Substitutions in an antibody Fv modelled against a ubiquitin-like domain-containing protein

The target is a ubiquitin-like domain-containing protein from Bacteroidota.

Target sequence: MADYNETSVINVIIRLMPGGDELDVELPLYSTGKEIIEELLNSDLVPRNDPQGNPYTYKLVSKDSGMEIVPEKSLHSLGVKAGNTLLMMPELVAGA

Starting Fv, with heavy (HC) and light (LC) chains each numbered sequentially: VH: EVQLQQSGAELVKPGASVKLSCTASGFSLSIGFIHWVKQRPEQGLEWIGRIFMREGVAKYDPKFQGKATITADTSSNSAYLQLSSLTSEDTAVYYCSRYEIIIGLRYWGQGTLVTVSA VL: DIQMTQSPSSLSASLGGKVTITCKASQDINKYLAWYQHKPGKGPRLLIHYASILQPGIPSRFSGSGSGRDYSFSISNLEPEDIATYYCLQSRSGFTFGGGTKLEIK

Modelled complex:
């Protein structure tokens, strides 16, 4: 009975980079990388903008598979499993 | 601005049913859950259940299984709470809320009073 | 099912003072604990999420702490606007509110 909703959500660990803080979150299984990043930004746990006022670009990367959770594909289509760790990381800017 | 607008107060008789609405504006429901919460006078807040709006999949606290039915209409950006077989124990203010990942129940409607009276 | 025991159920304090409210979970909830202010005629207002993270726009005189099963919420420098009922909510497994604490200012 405890898994009545399990077909629509999974629990994953979000690791906020570069600080390394980890969050155990429940995510809709068919949500896309873009949607998840937007919700994580709304949590105010990572900066939206760099020191110059430009928006950071973030990506999610599965630690378990090494694959990016690309903006247009769902967790399900990318094979993300419960208990996987997703790295929430700002993209590097060349020439810094 | 993000807002949740709830339907107006209801006065209903025991044994009847009522359907309450909650309409969101100022945000997308694409990754959204709408939750329903009951508040009886002097008895605090009770979680009823939630619905994943995009897929229409609801989950309930066991206490409300069979009492509450939560549905959604993404075209109108609305969620609904139907309460059946009403009794005096159902007299309460009912709130909808938008869940946000990590944050919790962040945005709340103004509440809808349901009064069950013979 | 996770049960939440919130203490005290009511309390009375002086303006400018400090109050502390606690919530104890029946099992480890890993900081998935939020604090709400509720005033009559309005929807609850989220104050703190993830045990200790203050919502934007909420004064720093509100604070939260805790881990595991044991969580605390404090209001310092009490103001008349703080008259309300306060609730914790666990979201680790399902959603369970604490019983509430009615704050009065004498």
């Amino acid at each position: 009975m405890a898994d009545y909703n399990e077909t629509s959500v999974i629990n994953v660990i979000i690791r906020l980079m570069p600080g390394g803080d980890e969050l155990d979150v429940e995510l809709p299984l068919y949500s896309t990388g873009k949607e998840i990043i937007e919700e994580l930004l709304n949590s105010d746990l990572v900066p939206r903008n760099d020191p110059q006022g430009n928006p950071y670009t973030y990506k999610l990367v599965s630690k378990d598979s090494g694959m990016e959770i690309v903006p247009e594909k769902s967790l399900h289509s990318l094979g993300v499993k419960a208990g996987n760790t997703l790295l929430m990381m700002p993209e590097l800017v060349a020439g810094a | 601005e993000v807002q949740l607008q709830q339907s107006g107060a209801e006065l209903v008789k025991p044994g009847a049913s009522v359907k309450l609405s909650c309409t969101a504006s100022g945000f997308s429901l694409s990754i959204g859950f709408i939750h329903w919460v009951k508040q009886r006078p002097e008895q605090g807040l009770e979680w009823i259940g939630r619905i994943f709006m995009r897929e229409g999949v609801a989950k309930y606290d066991p206490k409300f299984q069979g009492k509450a039915t939560i549905t959604a209409d993404t075209s109108s950006n609305s969620a609904y709470l139907q309460l059946s077989s009403l009794t005096s124990e159902d007299t309460a203010v009912y709130y909808c809320s938008r869940y946000e990942i990590i944050i919790g129940l962040r945005y709340w409607g103004q509440g809808t009073l349901v009064t069950v009276s013979a | 099912d996770i049960q939440m025991t919130q203490s005290p159920s009511s309390l009375s304090a002086s303006l400018g003072g400090k109050v502390t409210i606690t919530c104890k979970a029946s099992q480890d909830i890993n900081k998935y604990l939020a604090w709400y202010q509720h005033k009559p005629g309005k929807g609850p207002r989220l104050l703190i999420h993830y045990a200790s993270i203050l919502q934007p726009g909420i004064p720093s005189r509100f604070s939260g702490s805790g881990s595991g099963r044991d969580y605390s919420f404090s209001i310092s420098n009490l103001e008349p606007e703080d008259i309300a009922t306060y609730y914790c909510l666990q979201s680790r497994s399902g959603f369970t509110f604490g019983g509430g604490t009615k704050l009065e200012i004498k």

All structures and statements about binding below come from computation, not from experimental measurement.

Step 1 makes three HC substitutions: I to K at position 31 in CDR-H1, and R to G at 54 and E to D at 55 in CDR-H2. Initially, HC I31 rests against target P28, S31, E35, I36 and E39, HC R54 bonds to the target Y30 backbone and E35, and HC E55 grazes target S8 and Y30. Predicted binding is improved, and this variant becomes the baseline.

In a shifted pose, HC K31 takes over the hydrogen bond to the target Y30 backbone and the salt bridge to E35, while HC D55 hydrogen-bonds to target T7 and S8. HC K59 gains a salt bridge to target E26, and HC R98 loses one to E39. Lysine plausibly suits the acidic target helix, although the three contributions are not separated here.

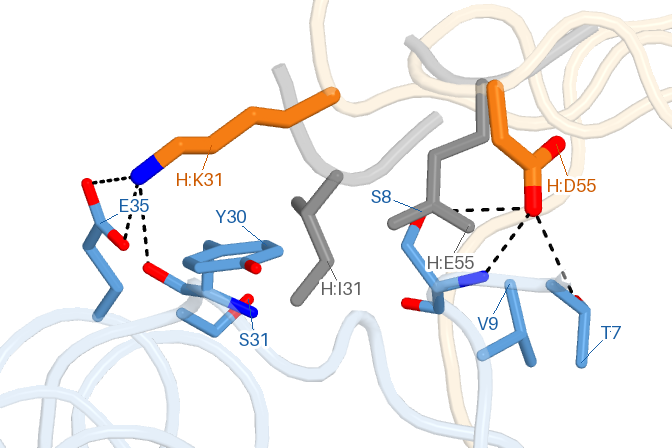
HC I to K at 31 and E to D at 55, with the old binder overlaid on the new pose, old side chains gray, new ones orange, and target residues including T7, S8, Y30 and E35 blue. The close-ups each come from a single predicted structure, whose polar contacts are dashed; the discussion ignores those that don't recur across predictions.

Step 2 substitutes I to V at HC position 102 in CDR-H3, where isoleucine contacts target L23, V25, S43 and L45. Predicted binding is essentially unchanged, so the baseline stays. The shorter valine keeps only S43 and L45, suggesting that the reach to L23 and V25 is dispensable.

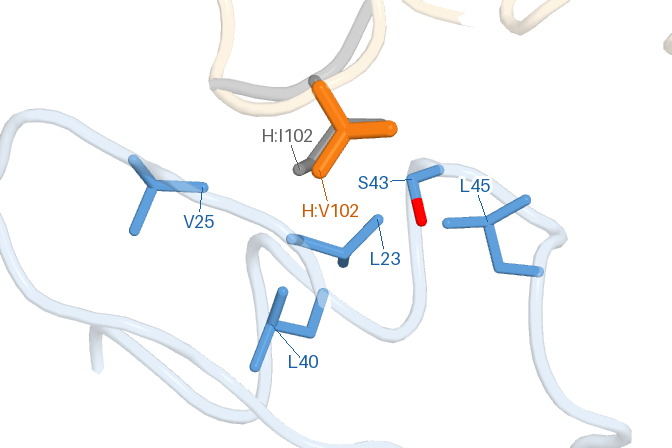
HC I to V at 102, with target L23, V25, S43 and L45.

Step 3 combines K to I at HC 31, F to E at HC 52 and I to T at LC 53 in CDR-L2. The outgoing lysine bonds to target Y30 and E35, the phenylalanine covers V9 and P28, and the isoleucine meets D44 and L45. Predicted affinity is far lower. No reliable pose emerges, but placing a charge against a nonpolar patch may contribute.

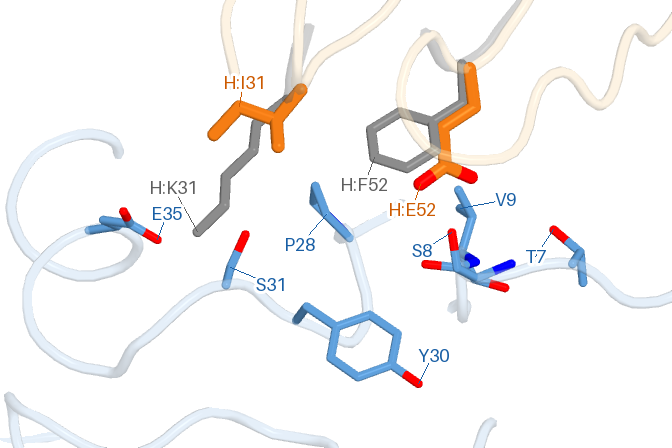
HC K to I at 31 and F to E at 52, overlaid on the earlier pose near target V9, P28, Y30 and E35.

Step 4 joins I to V at HC 102 with N to S at LC 30 in CDR-L1 and F to L at LC 95 in CDR-L3. HC I102 occupies the target patch around L23 and L45, LC N30 brushes target E22, and LC F95 has no persistent contact. The variant is level with the baseline in predicted binding and is not kept. Valine again retains target S43 and L45, HC I101 trades target V25 for L40, and neither new LC residue engages the target, which may explain the tolerance.

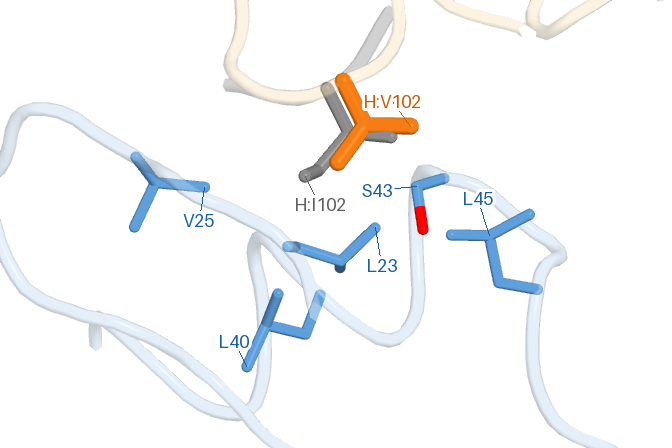
HC I to V at 102, beside target L23, V25, L40 and L45.

Step 5 reverts K to I at HC position 31 alone, removing the partner of target E35 and the Y30 backbone. This is predicted to impair binding. Isoleucine lies against target P28, S31, E35 and E39, and HC S30 picks up a hydrogen bond to E35, but HC E100 now sits near the like-charged E39. Nonpolar contact appears a poor replacement for lysine on this acidic surface.

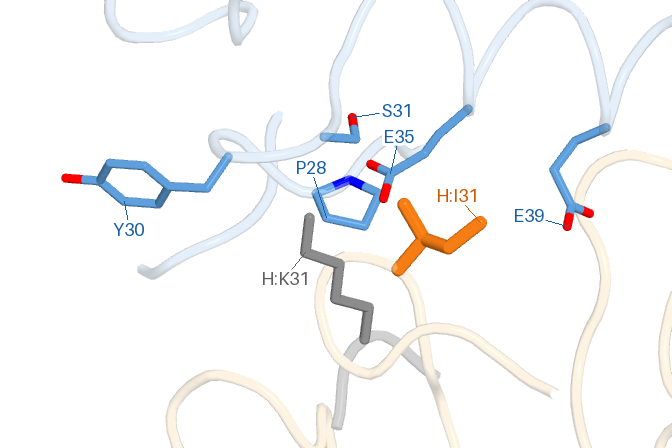
HC K to I at 31, with target P28, Y30, S31, E35 and E39.

Step 6 substitutes G to P at LC position 94 in CDR-L3, where glycine makes no lasting target contact. Predicted affinity is higher, and the proline enters the baseline. It also stays clear of the target, so contacts do not explain the gain. Proline may stiffen the loop in a useful shape.

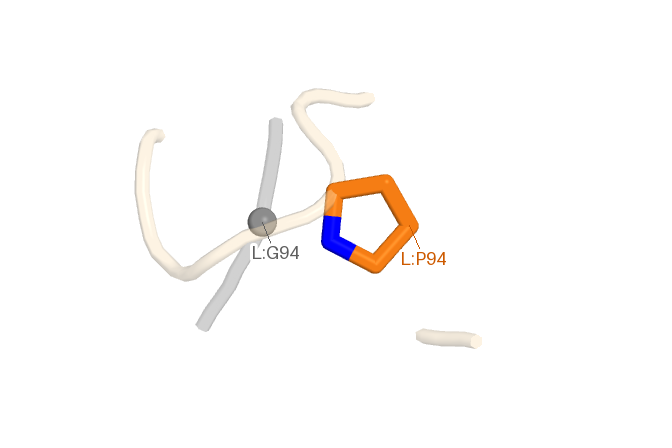
LC G to P at 94, with no target residue near enough to draw.

Step 7 introduces F to L at HC 52, G to L at HC 54 and N to D at LC 30. Beforehand, the phenylalanine covers target V9 and P28, while the glycine and asparagine only skim S8 and E22, respectively. Predicted binding is reduced. HC L52 meets target S8 and P28, HC L54 reaches Y30, and LC D30 remains marginal. HC K31 loses its bond to the target Y30 backbone and HC K59 its salt bridge to E26, perhaps because the leucines alter how CDR-H2 sits.

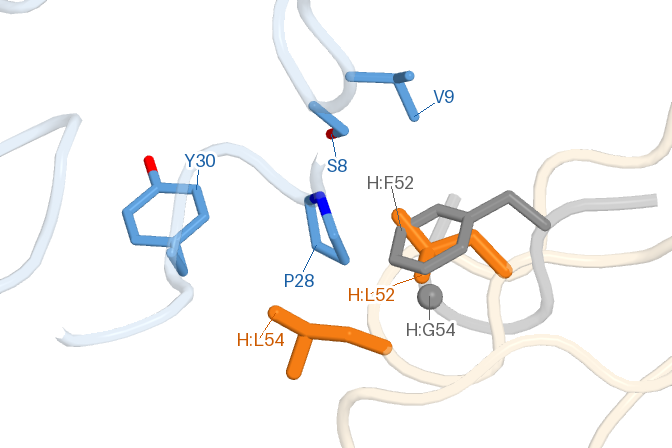
HC F to L at 52 and G to L at 54, with target S8, V9, P28 and Y30.

Step 8 changes K to I at HC 31, D to E at HC 55 and I to V at HC 102. In turn, the old residues engage target Y30 and E35, T7 and S8, and the patch around L23. The set is predicted to impair binding severely. The pose shifts, HC I31 lacks the lysine's polar bonds, and HC E55 lies against target Y30 instead of bonding to T7 and S8. Since the valine is tolerated alone, these polar losses are the likelier cause.

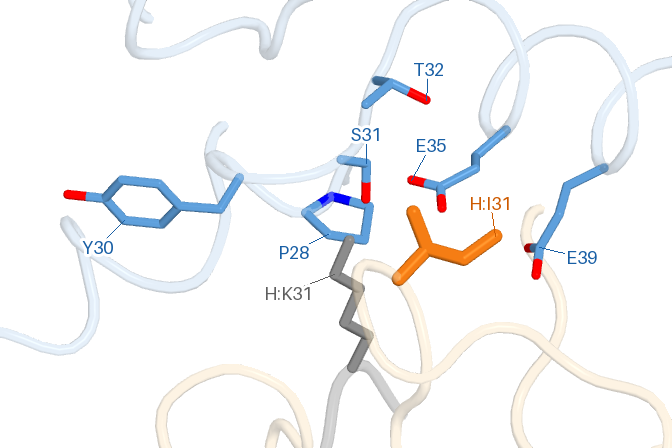
HC K to I at 31, near target Y30, S31, E35 and E39.

Step 9 brings together R to L at HC 50 in CDR-H2, I to F at HC 101 in CDR-H3 and I to P at LC 53. In the baseline, HC R50 forms a salt bridge with target E26, HC I101 contacts L27, E39 and L40, and LC I53 meets D44 and L45. Predicted affinity is much lower. The Fv docks differently, with HC L50 disengaged, HC F101 extending to target L23 and V25, and LC P53 moving to Y30. The broader phenylalanine contact apparently cannot offset losing the salt bridge and the original fit.

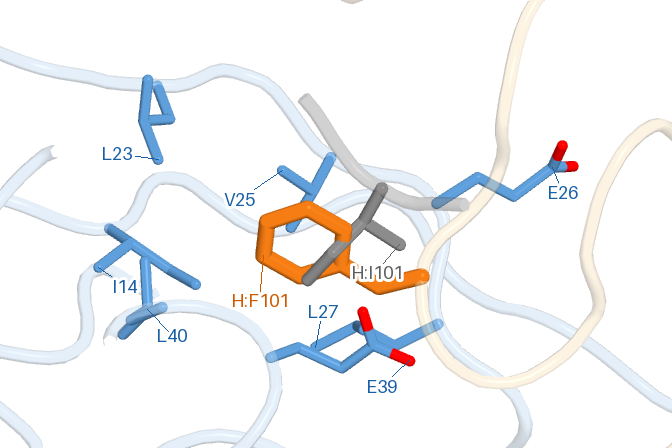
HC I to F at 101, with target L23, V25, L27, E39 and L40.

Step 10 substitutes R to T at HC 50, F to Y at HC 52 and I to T at LC 53. These positions respectively contact target E26, V9 and P28, and D44 and L45. Predicted binding is greatly reduced. In a different pose, HC Y52 bonds to the target E22 backbone and lies against L23 and L45, LC T53 meets Y30, and HC T50 has no stable partner. Both variants lacking HC R50 reorient, hinting that its salt bridge anchors the pose, though both also alter LC 53.

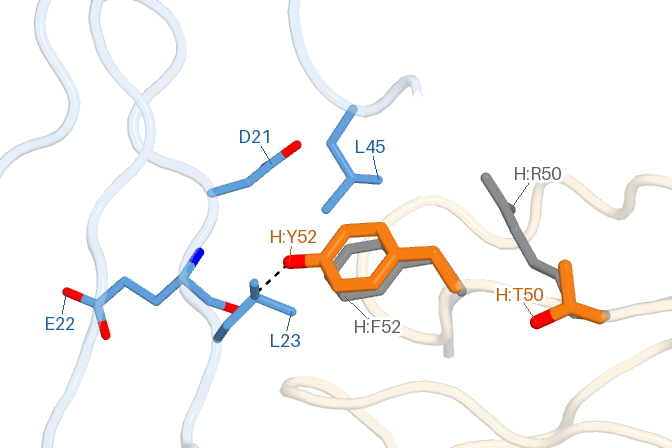
HC F to Y at 52 and R to T at 50, with the old binder overlaid on the new pose near target E22, L23 and L45.

Step 11 combines G to A at HC 32 in CDR-H1, N to S at LC 30 and F to L at LC 95. Of the old residues, only the asparagine touches the target, lightly, at E22. The combination is predicted to improve binding, and all three join the baseline. No new residue holds a target contact, leaving the gain unexplained by the interface. Alanine might steady the loop beside HC K31, but it is never tested alone.

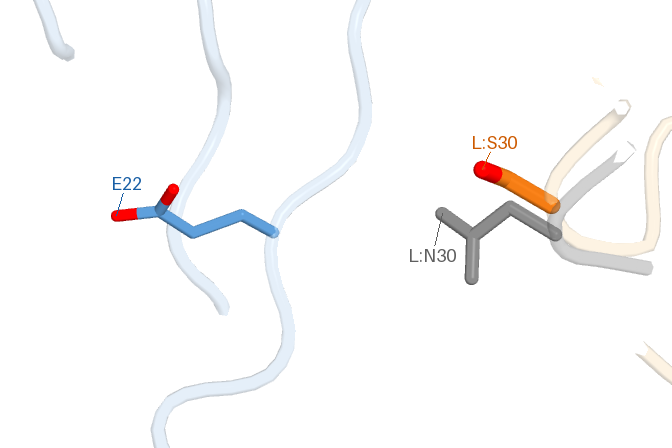
LC N to S at 30, with target E22.

Step 12 makes the substitutions F to H at HC 33 in CDR-H1, V to Q at HC 57 in CDR-H2 and Y to R at LC 32 in CDR-L1. The phenylalanine rests on target V9, E26 and P28, the valine grazes T7, and the tyrosine hydrogen-bonds to the D24 backbone. Predicted affinity is sharply lower. The complex cannot be placed with confidence, so blaming the loss of phenylalanine and tyrosine remains conjecture.

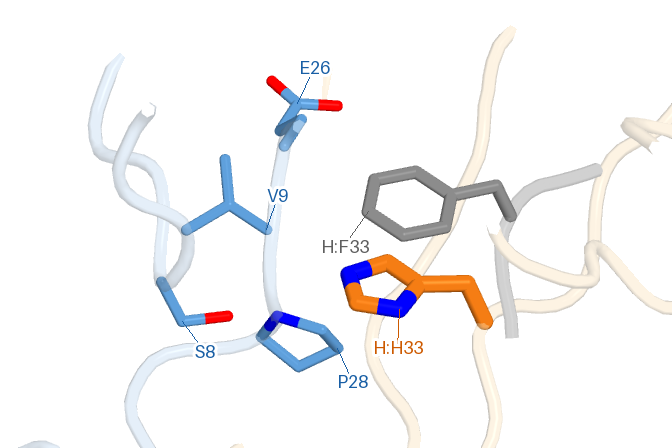
HC F to H at 33, with target S8, V9, E26 and P28.

Step 13 changes F to H at HC 52, D to S at HC 55 and I to L at HC 102. Their respective target partners are V9 and P28, T7 and S8, and the patch around L23 and L45. A large reduction in predicted binding follows. The pose is uncertain, but a more polar ring and a shorter, uncharged side chain could together loosen CDR-H2.

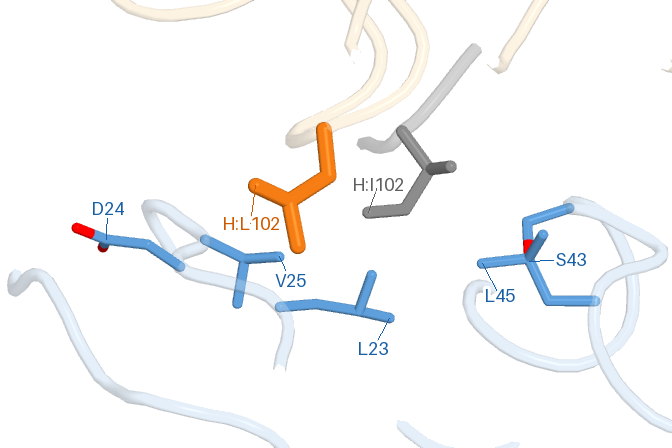
HC I to L at 102, overlaid on the earlier pose beside target L23, V25, S43 and L45.

Step 14 applies K to I at HC 31, F to E at HC 52 and I to T at LC 53 to the current baseline. The old residues still engage target Y30, S31 and E35, V9 and P28, and D44 and L45. As in step 3, predicted binding is strongly reduced. This time a pose is available: HC I31 only leans on target E35, HC E52 hydrogen-bonds to S8, and LC T53 scarcely reaches the target. HC D55 loses its bond to the target S8 backbone and HC K59 its salt bridge, suggesting that the disruption spreads to neighbors.

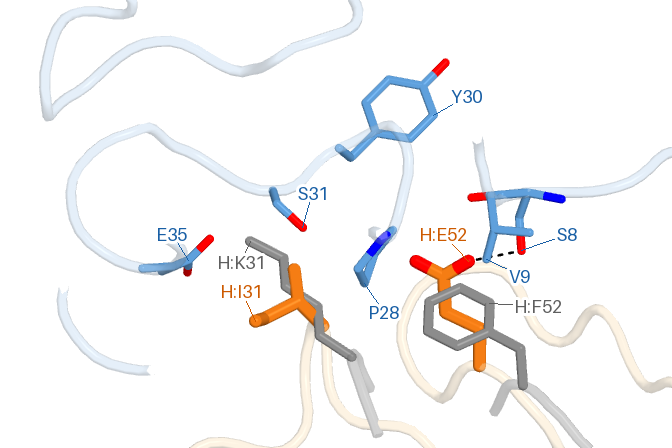
HC K to I at 31 and F to E at 52, with target S8, V9, P28 and E35.

Step 15 substitutes F to E at HC 52, I to V at HC 101 and I to T at LC 53. The outgoing side chains cover target V9 and P28; L27, E39 and L40; and D44 and L45. Predicted affinity is far lower, and no dependable pose is found. Thinning nonpolar contact at several sites at once is a plausible cause.

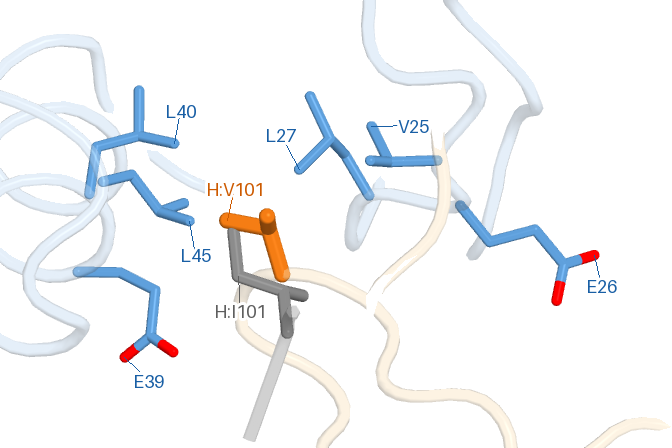
HC I to V at 101, with target V25, L27, E39 and L40.

The best design is the step 11 variant, carrying HC K31, A32, G54 and D55 with LC S30, P94 and L95. Its interface is confidently modelled, and its predicted affinity is far higher than that of the starting Fv.

Final sequences: VH: EVQLQQSGAELVKPGASVKLSCTASGFSLSKAFIHWVKQRPEQGLEWIGRIFMGDGVAKYDPKFQGKATITADTSSNSAYLQLSSLTSEDTAVYYCSRYEIIIGLRYWGQGTLVTVSA VL: DIQMTQSPSSLSASLGGKVTITCKASQDISKYLAWYQHKPGKGPRLLIHYASILQPGIPSRFSGSGSGRDYSFSISNLEPEDIATYYCLQSRSPLTFGGGTKLEIK

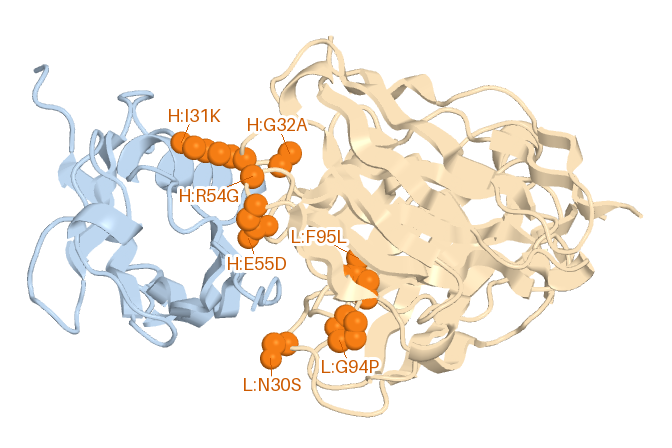
The final complex, with the target pale blue, the binder pale orange and side chains that differ from the start as orange spheres.

The predictions favor nonpolar contacts bordered by positive charges that meet the target's acidic residues. HC K31 pairs with target E35, the best-isolated contact preference, and HC R50 and K59 pair with E26. Phenylalanines at HC 33 and 52 cover target V9 and P28. Aliphatic residues at HC 101, HC 102 and LC 53 meet the leucine-rich surface of target L23, L27, L40 and L45, with valine tolerated at HC 102. A short hydrogen-bond acceptor, HC D55, suits target T7 and S8, and LC Y32 bonds to the D24 backbone. Away from direct contact, proline is favored over glycine at LC 94.

The predictions disfavor isoleucine at HC 31. They also argue against replacing HC F33, R50, F52, D55 or I101, or LC Y32 or I53, although that evidence comes entirely from combined substitutions.